# A nanobody on a nucleotidyltransferase domain: reading the interface swap by swap

Our target is a nucleotidyltransferase domain-containing protein from a Chloroflexota bacterium, and the sequence here may be one domain of it.

Target sequence: MPMMFRFAEQRRKLLEEEFLRIAGEMRTLGAIRFWAAGDLAADRVGPDSDLDLVVVHETDAPFRHRSDFFTSHLRPTVGVRFTVYTPRELEEFEETDLFLRHSLRLSTPVEV

The binder is a nanobody, a single antibody domain that reaches its target mainly through three loops, CDR1, CDR2 and CDR3. I number it sequentially along the chain, not by an antibody scheme.

Starting nanobody: QVQLQESGGGLVQAGGSLRLSCAASGNTSNVLLMGWYRQAPGKEREFVAGIFRGGTTHYADSVKGRFTISRDNAKNTVYLQMNSLKPEDTAVYYCAVLGLEVDARYGPESYWGQGTQVTVSS

A structure prediction model generates every structure and every binding outcome you will hear about; nothing here is measured.

## The site

The site on the target combines a helical face and a strand. The helices offer acids, E16 and E17, beside greasy F19, L20 and A23. The strand runs through I32, R33, F34, W35 and A36.

In the starting binder, CDR1 places L32 on F19 and L33 on L20. In CDR2, F52 covers E16 and L20, R53 reaches L40 and D43, and H58 meets E17. CDR3 lies along the strand, where L100, V102 and A104 pair backbone to backbone with A36, F34 and I32. This binder is our first reference, and each design changes the reference of the moment.

## R105Y

Where R105Y is made, this binder's affinity is predicted to slip. In the reference, R105 sits in CDR3 and packs against the target's I32. With tyrosine, the model finds no placement it trusts, so there are no new contacts to read. My inference is that a rigid aromatic ring fits less well here than arginine's long, flexible chain. The reference stays as it was.

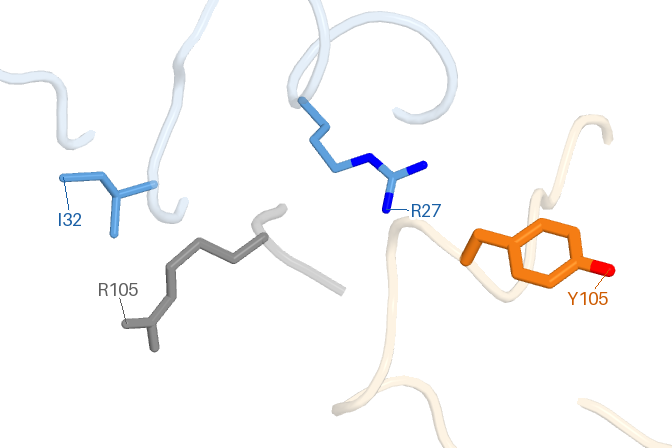
R105Y, with the old side chain in gray, the new one in orange and target residues R27 and I32 in blue; the variant is laid onto the earlier design's pose. These views use one predicted model apiece and draw its polar contacts as dashes; the text counts only contacts that most of the models share.

## V102G

The V102G variant is built from the same reference. Toward the target, it is predicted to be the weaker binder. V102, in the middle of CDR3, packs on F34 and pairs with it through the backbone. Glycine has no side chain to offer F34, and loss of that greasy contact probably explains the drop, though the variant's own pose is too uncertain to check. We keep the reference.

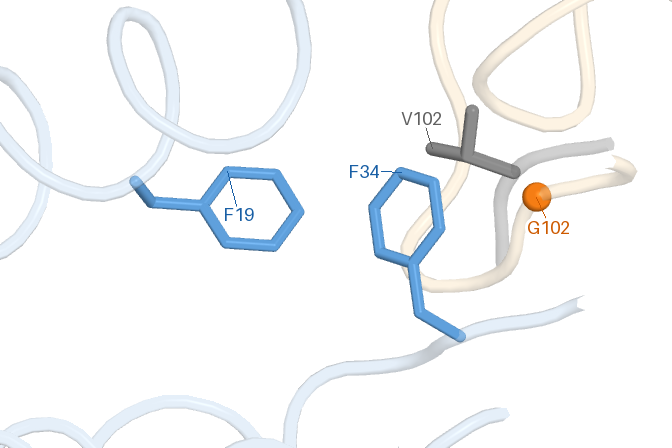
V102G, shown with target residues F19 and F34.

## G54L

Under G54L, the interface with the target is expected to become weaker. G54 is in CDR2, where it only grazes the target's R12 and E16. Leucine adds bulk, and it is greasy bulk next to two charged residues, which plausibly suits the spot poorly. The modelled position of L54 is unreliable, so that stays an inference. Again the reference is unchanged.

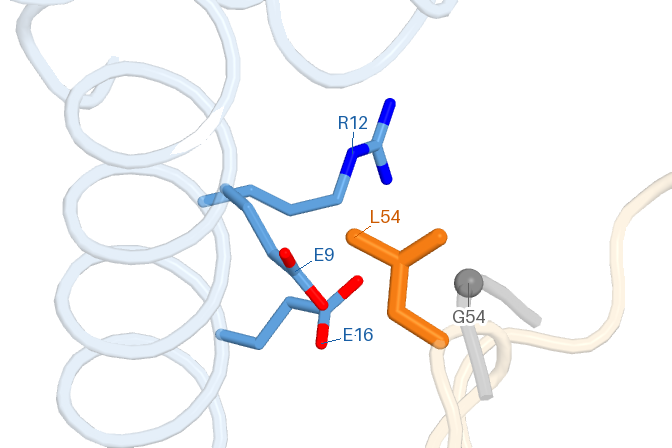
G54L, shown with target residues E9, R12 and E16.

## R53Y + G54E + L100Y + A104E

R53Y + G54E + L100Y + A104E is likely, relative to the reference, strongly detrimental to binding the target. Before the swaps, R53 hydrogen-bonds to the backbone of L40 and packs on D43, while L100 packs on A36. A104 nestles among M26, A31 and F34. None of the four replacements has a dependable placement. A charged glutamate among A104's greasy neighbors is one plausible problem, but four swaps arrive together and the loss can't be divided among them. The reference holds.

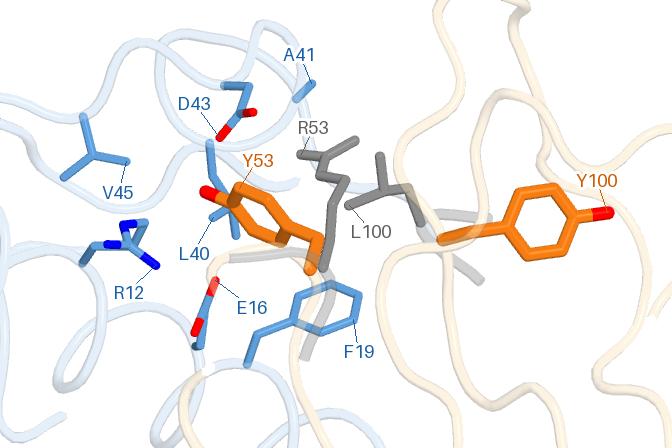
L100Y and R53Y, laid onto the earlier design's pose, with target residues R12, E16, F19, L40, A41, D43 and V45.

## H58K

Introduced into the reference, H58K produces a large predicted gain in binding to the target. H58, in CDR2, hydrogen-bonds to E17 and packs on it. K58 gives up those contacts and packs on L20 instead, while neighboring F52 now also touches E17. One cost appears: R53 comes close to the target's R12, and both are positive. A plausible reading is that lysine's long chain reaches greasy L20 better than histidine does. This design becomes the new reference.

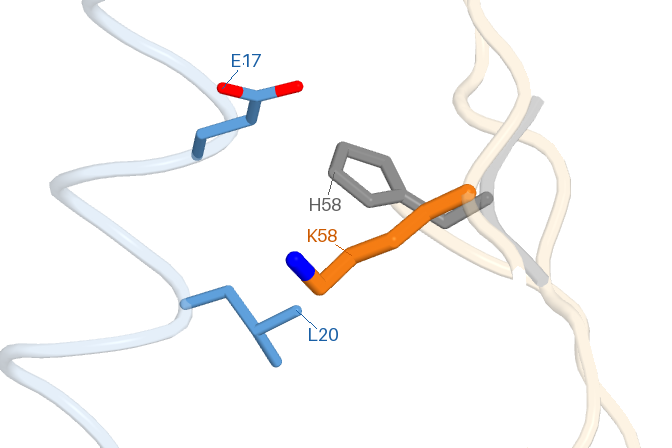
H58K, shown with target residues E17 and L20.

## L100A

Where L100A is made, this binder's affinity is predicted to slip a long way. In the new reference, L100 packs on A36 and L40 and pairs with A36 through the backbone. A100 merely brushes W35 and A36, and the whole binder shifts in its modelled pose. Alanine is probably too small to fill leucine's place. The lysine design remains the reference.

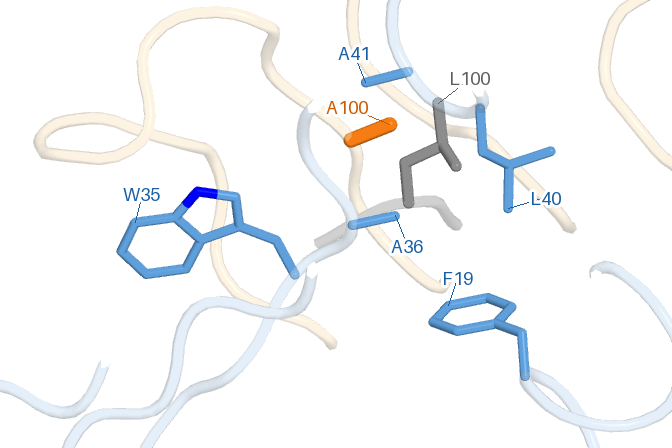
L100A, shown with target residues F19, W35, A36, L40 and A41.

## L32A + F52Y + G54M + P108Y

The L32A + F52Y + G54M + P108Y variant is built from the reference. Toward the target, it is predicted to be much the weaker binder. Three of these positions make real contact beforehand: L32 with E16 and F19, F52 with E16, E17 and L20, and P108 with A23 and G24. G54 sits at the edge. The variant's pose is not reliable at any of them. Shrinking L32 to alanine likely gives up greasy surface, but no single swap can be blamed. The reference stands.

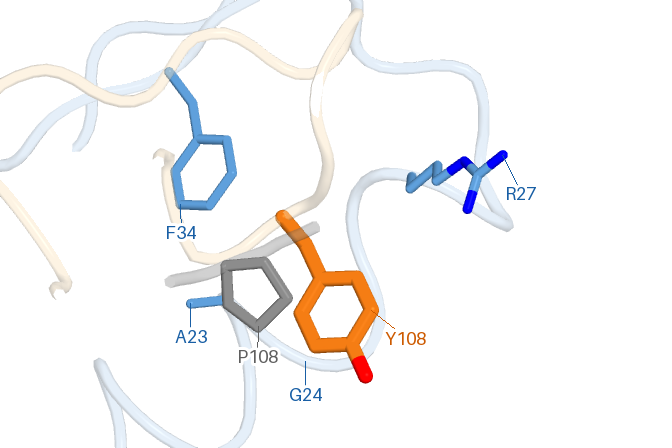
P108Y, shown with target residues A23, G24, R27 and F34.

## K58L + L100R + V102N + D103E

Under K58L + L100R + V102N + D103E, the interface with the target is expected to become far weaker. K58 packs on L20, L100 on A36 and L40, and V102 on F34, with D103 close to I32 and R33. The model commits to no position for the new side chains. Two of the swaps put polar or charged groups where CDR3 meets greasy residues, a likely source of trouble, though the four effects are not separable. Nothing carries forward.

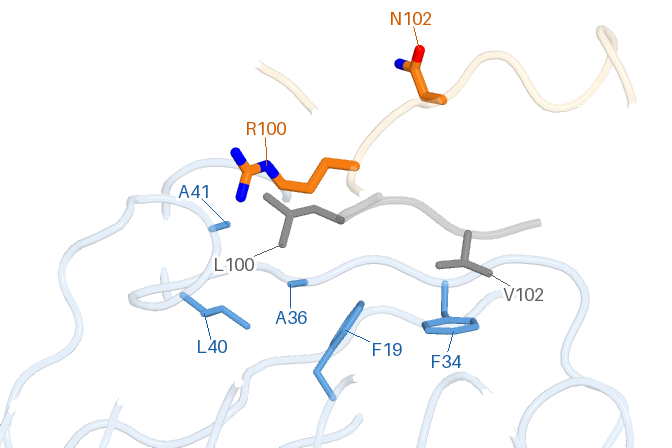
L100R and V102N, laid onto the earlier design's pose, with target residues F19, F34, A36, L40 and A41.

## K58I

K58I is likely, relative to the reference, neutral for binding the target. Lysine packs on L20; isoleucine makes only light contact with E17 and L20. Yet the prediction hardly moves. That suggests a positive charge is not essential at this position, at least in this version of the binder. Since nothing is gained, K58 stays in the reference.

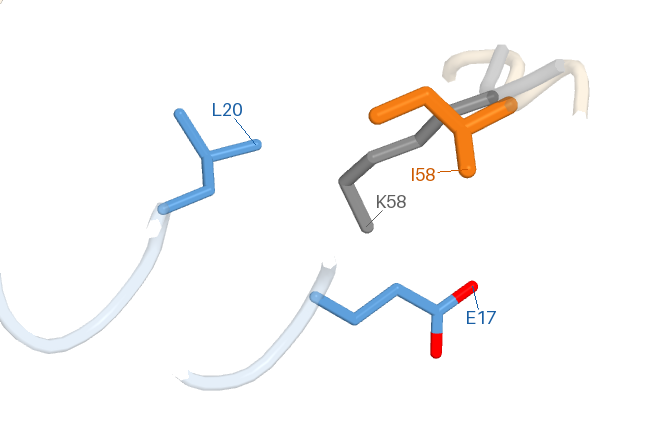
K58I, shown with target residues E17 and L20.

## F52Y + L98P

Introduced into the reference, F52Y + L98P produces a large predicted loss in binding to the target. F52 lies over E16, E17 and L20, and L98, at the start of CDR3, packs on F19 and L20. So both swaps touch the same greasy patch. Proline is rigid and could disturb the loop, while tyrosine adds a polar hydroxyl; the pair doesn't tell us which matters, and the pose is not trustworthy. The reference is kept.

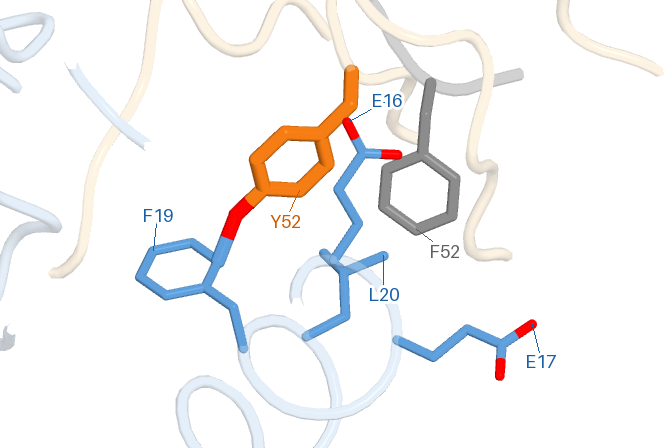
F52Y, shown with target residues E16, E17, F19 and L20.

## L98I + L100M + V102A + D103G

Where L98I + L100M + V102A + D103G is made, this binder's affinity is predicted to fall sharply. These swaps look mild, since the first three keep a greasy side chain. But L98 packs on F19 and L20, L100 on A36 and L40, and V102 on F34, so much of CDR3's contact surface changes at once. Glycine at 103 may also loosen the loop. Without a confident pose, the share of each stays unknown. We return to the reference.

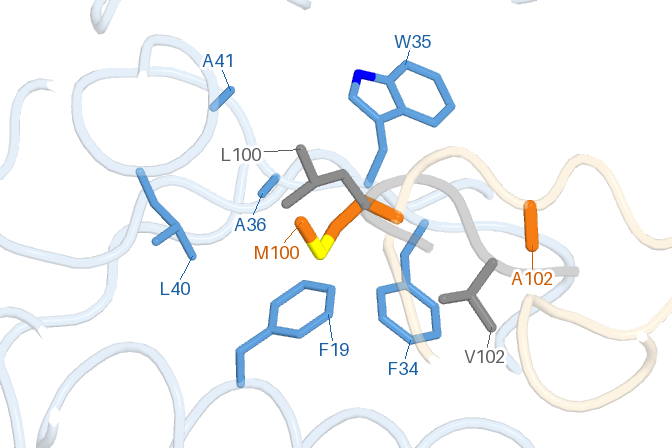
L100M and V102A, laid onto the earlier design's pose, with target residues F19, F34, W35, A36, L40 and A41.

## V102N

The V102N variant is built from the reference. Toward the target, it is predicted to be far the weaker binder. Here the contacts are instructive: N102 still packs on F34 and still pairs with its backbone. The one listed loss is nearby, where R105 no longer packs on I32. That seems small for so large a drop. The likely reason is that asparagine's polar group is a poor match for F34's aromatic ring. V102 remains in the reference.

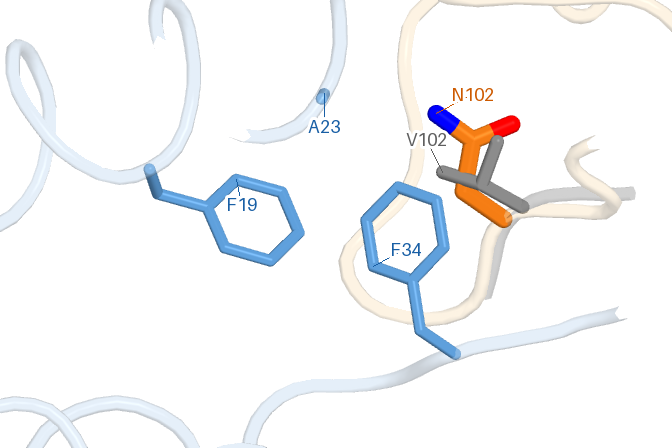
V102N, shown with target residues F19, A23 and F34.

## L33E + D103W

Under L33E + D103W, the interface with the target is expected to become far weaker. L33, in CDR1, packs on L20, and D103 lies near I32 and R33. Glutamate would set a negative charge against greasy L20, and tryptophan would replace a small acid near R33 with a large ring. Either could hurt, and the unsettled pose doesn't separate them. The reference survives.

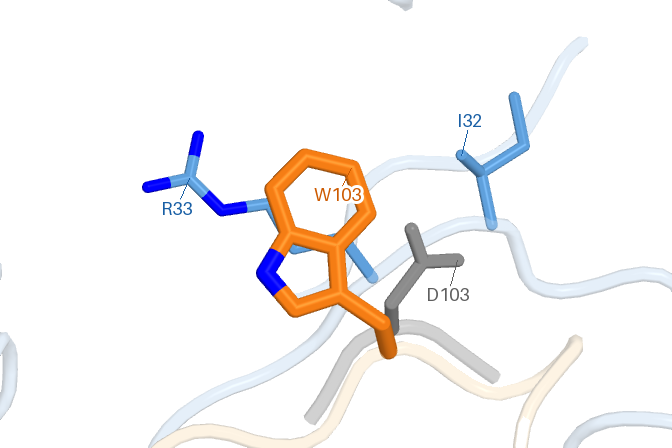
D103W, shown with target residues I32 and R33.

## M34V + A104L

M34V + A104L is likely, relative to the reference, beneficial for binding the target. M34 has no steady contact with the target, and neither does V34. A104 already packs on M26, A31 and F34 and pairs with I32 through the backbone. L104 keeps all of that, adds packing on R27 and I32, and its backbone hydrogen-bonds to R27. V102 also gains F19, while P108 loses G24. Leucine's extra greasy surface probably helps, though M34V is never tested alone. Both swaps enter the new reference.

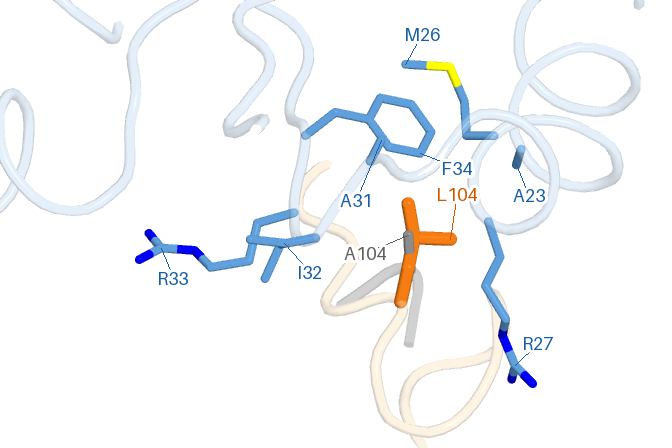
A104L, shown with target residues A23, M26, R27, A31, I32, R33 and F34.

## L32F + L33F + E109K + Y111N

Introduced into the reference, L32F + L33F + E109K + Y111N produces a predicted gain in binding to the target. F32 keeps E16 and F19 and adds L40; F33 stays on L20. Positions 109 and 111 make no steady contact before or after. Elsewhere, T56 gains a hydrogen bond to E16 and K58 a salt bridge with E17. Against that, R53 loses D43, L100 no longer packs on A36, and R105 sits near the like-charged R33. Larger aromatic rings on a greasy patch are a reasonable explanation, but the four swaps share the credit. All four carry forward.

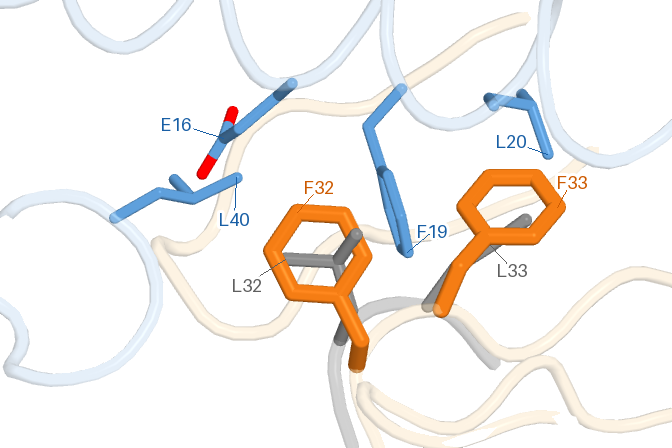
L32F and L33F, shown with target residues E16, F19, L20 and L40.

## F52S + R53K + D103Y + G107Y

Where F52S + R53K + D103Y + G107Y is made, this binder's affinity is predicted to drop steeply. F52 covers E16, E17 and L20, R53 hydrogen-bonds to the backbone of L40, D103 packs on R33, and G107 skims R27. Serine is small and polar, so it likely leaves L20 poorly covered. The other three swaps may contribute too, and the new pose is too vague to say. The reference is untouched.

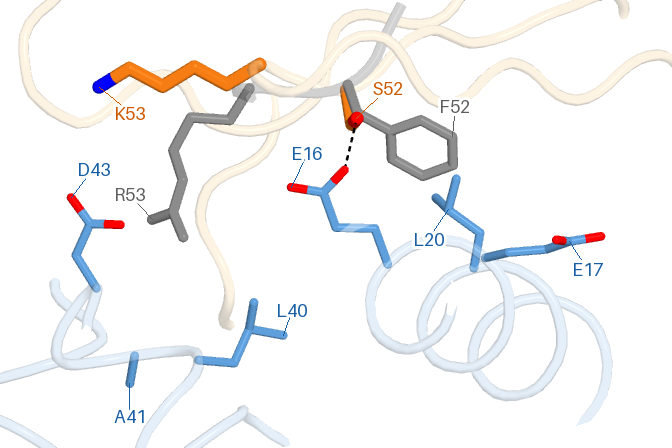
F52S and R53K, shown with target residues E16, E17, L20, L40, A41 and D43.

## F52W + G54H + L100P + R105E

The F52W + G54H + L100P + R105E variant is built from the reference. Toward the target, it is predicted to be much the weaker binder. L100 is held to A36 by backbone pairing, and proline restricts that kind of bonding, which may be part of the loss. R105E would place an acid near R33, but any benefit from opposite charges is not enough to rescue the group. No reliable pose exists to apportion the damage. The reference does not change.

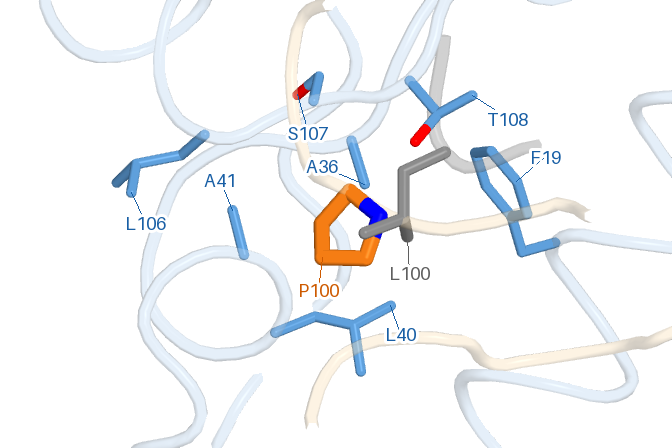
L100P, shown with target residues F19, A36, L40, A41, L106, S107 and T108.

## The overall best

The best design is therefore the one carrying L32F, L33F, M34V, H58K, A104L, E109K and Y111N. It is predicted to bind far better than the starting nanobody, with a confidently modelled interface.

Final nanobody: QVQLQESGGGLVQAGGSLRLSCAASGNTSNVFFVGWYRQAPGKEREFVAGIFRGGTTKYADSVKGRFTISRDNAKNTVYLQMNSLKPEDTAVYYCAVLGLEVDLRYGPKSNWGQGTQVTVSS

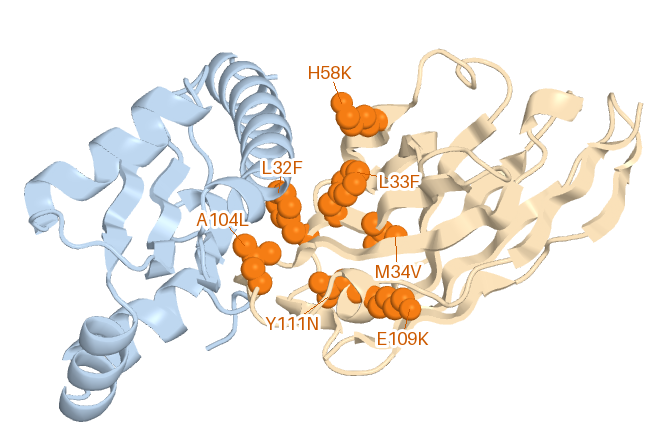
The whole final complex, with the target in pale blue, the binder in pale orange and the side chains that differ from the start as orange spheres.

## What this target wants from a binder

The predictions favor a greasy cover over the target's F19, L20 and L40. Positions 32, 33, 52 and 98 supply it. Phenylalanine looks good at 32 and 33, though that evidence comes from a joint change. At 52, keep phenylalanine: tyrosine, serine and tryptophan all appear in losing designs, always with company.

Along the strand, the predictions favor V102 against F34. Glycine and asparagine each lose when tested alone, so this spot wants a side chain that is both present and greasy. L100 needs its bulk, as alanine shows by itself. At 104, a larger greasy residue seems welcome between M26 and F34, with the caveat that M34V came along.

Near E17, position 58 prefers lysine to histidine, and isoleucine does about as well, so reach and greasy contact may matter more than charge. Keep R105, since tyrosine loses there alone, and keep G54 small, since leucine does too. R53 and D103 are best left alone for now, but every swap there was tested in a group, so that advice is softer.

What to avoid, then, is polar or charged groups facing F34 or L20, shortened side chains at 100 and 102, and bulk at 54. All of this is what the model expects; whether any of these nanobodies truly binds remains an open question.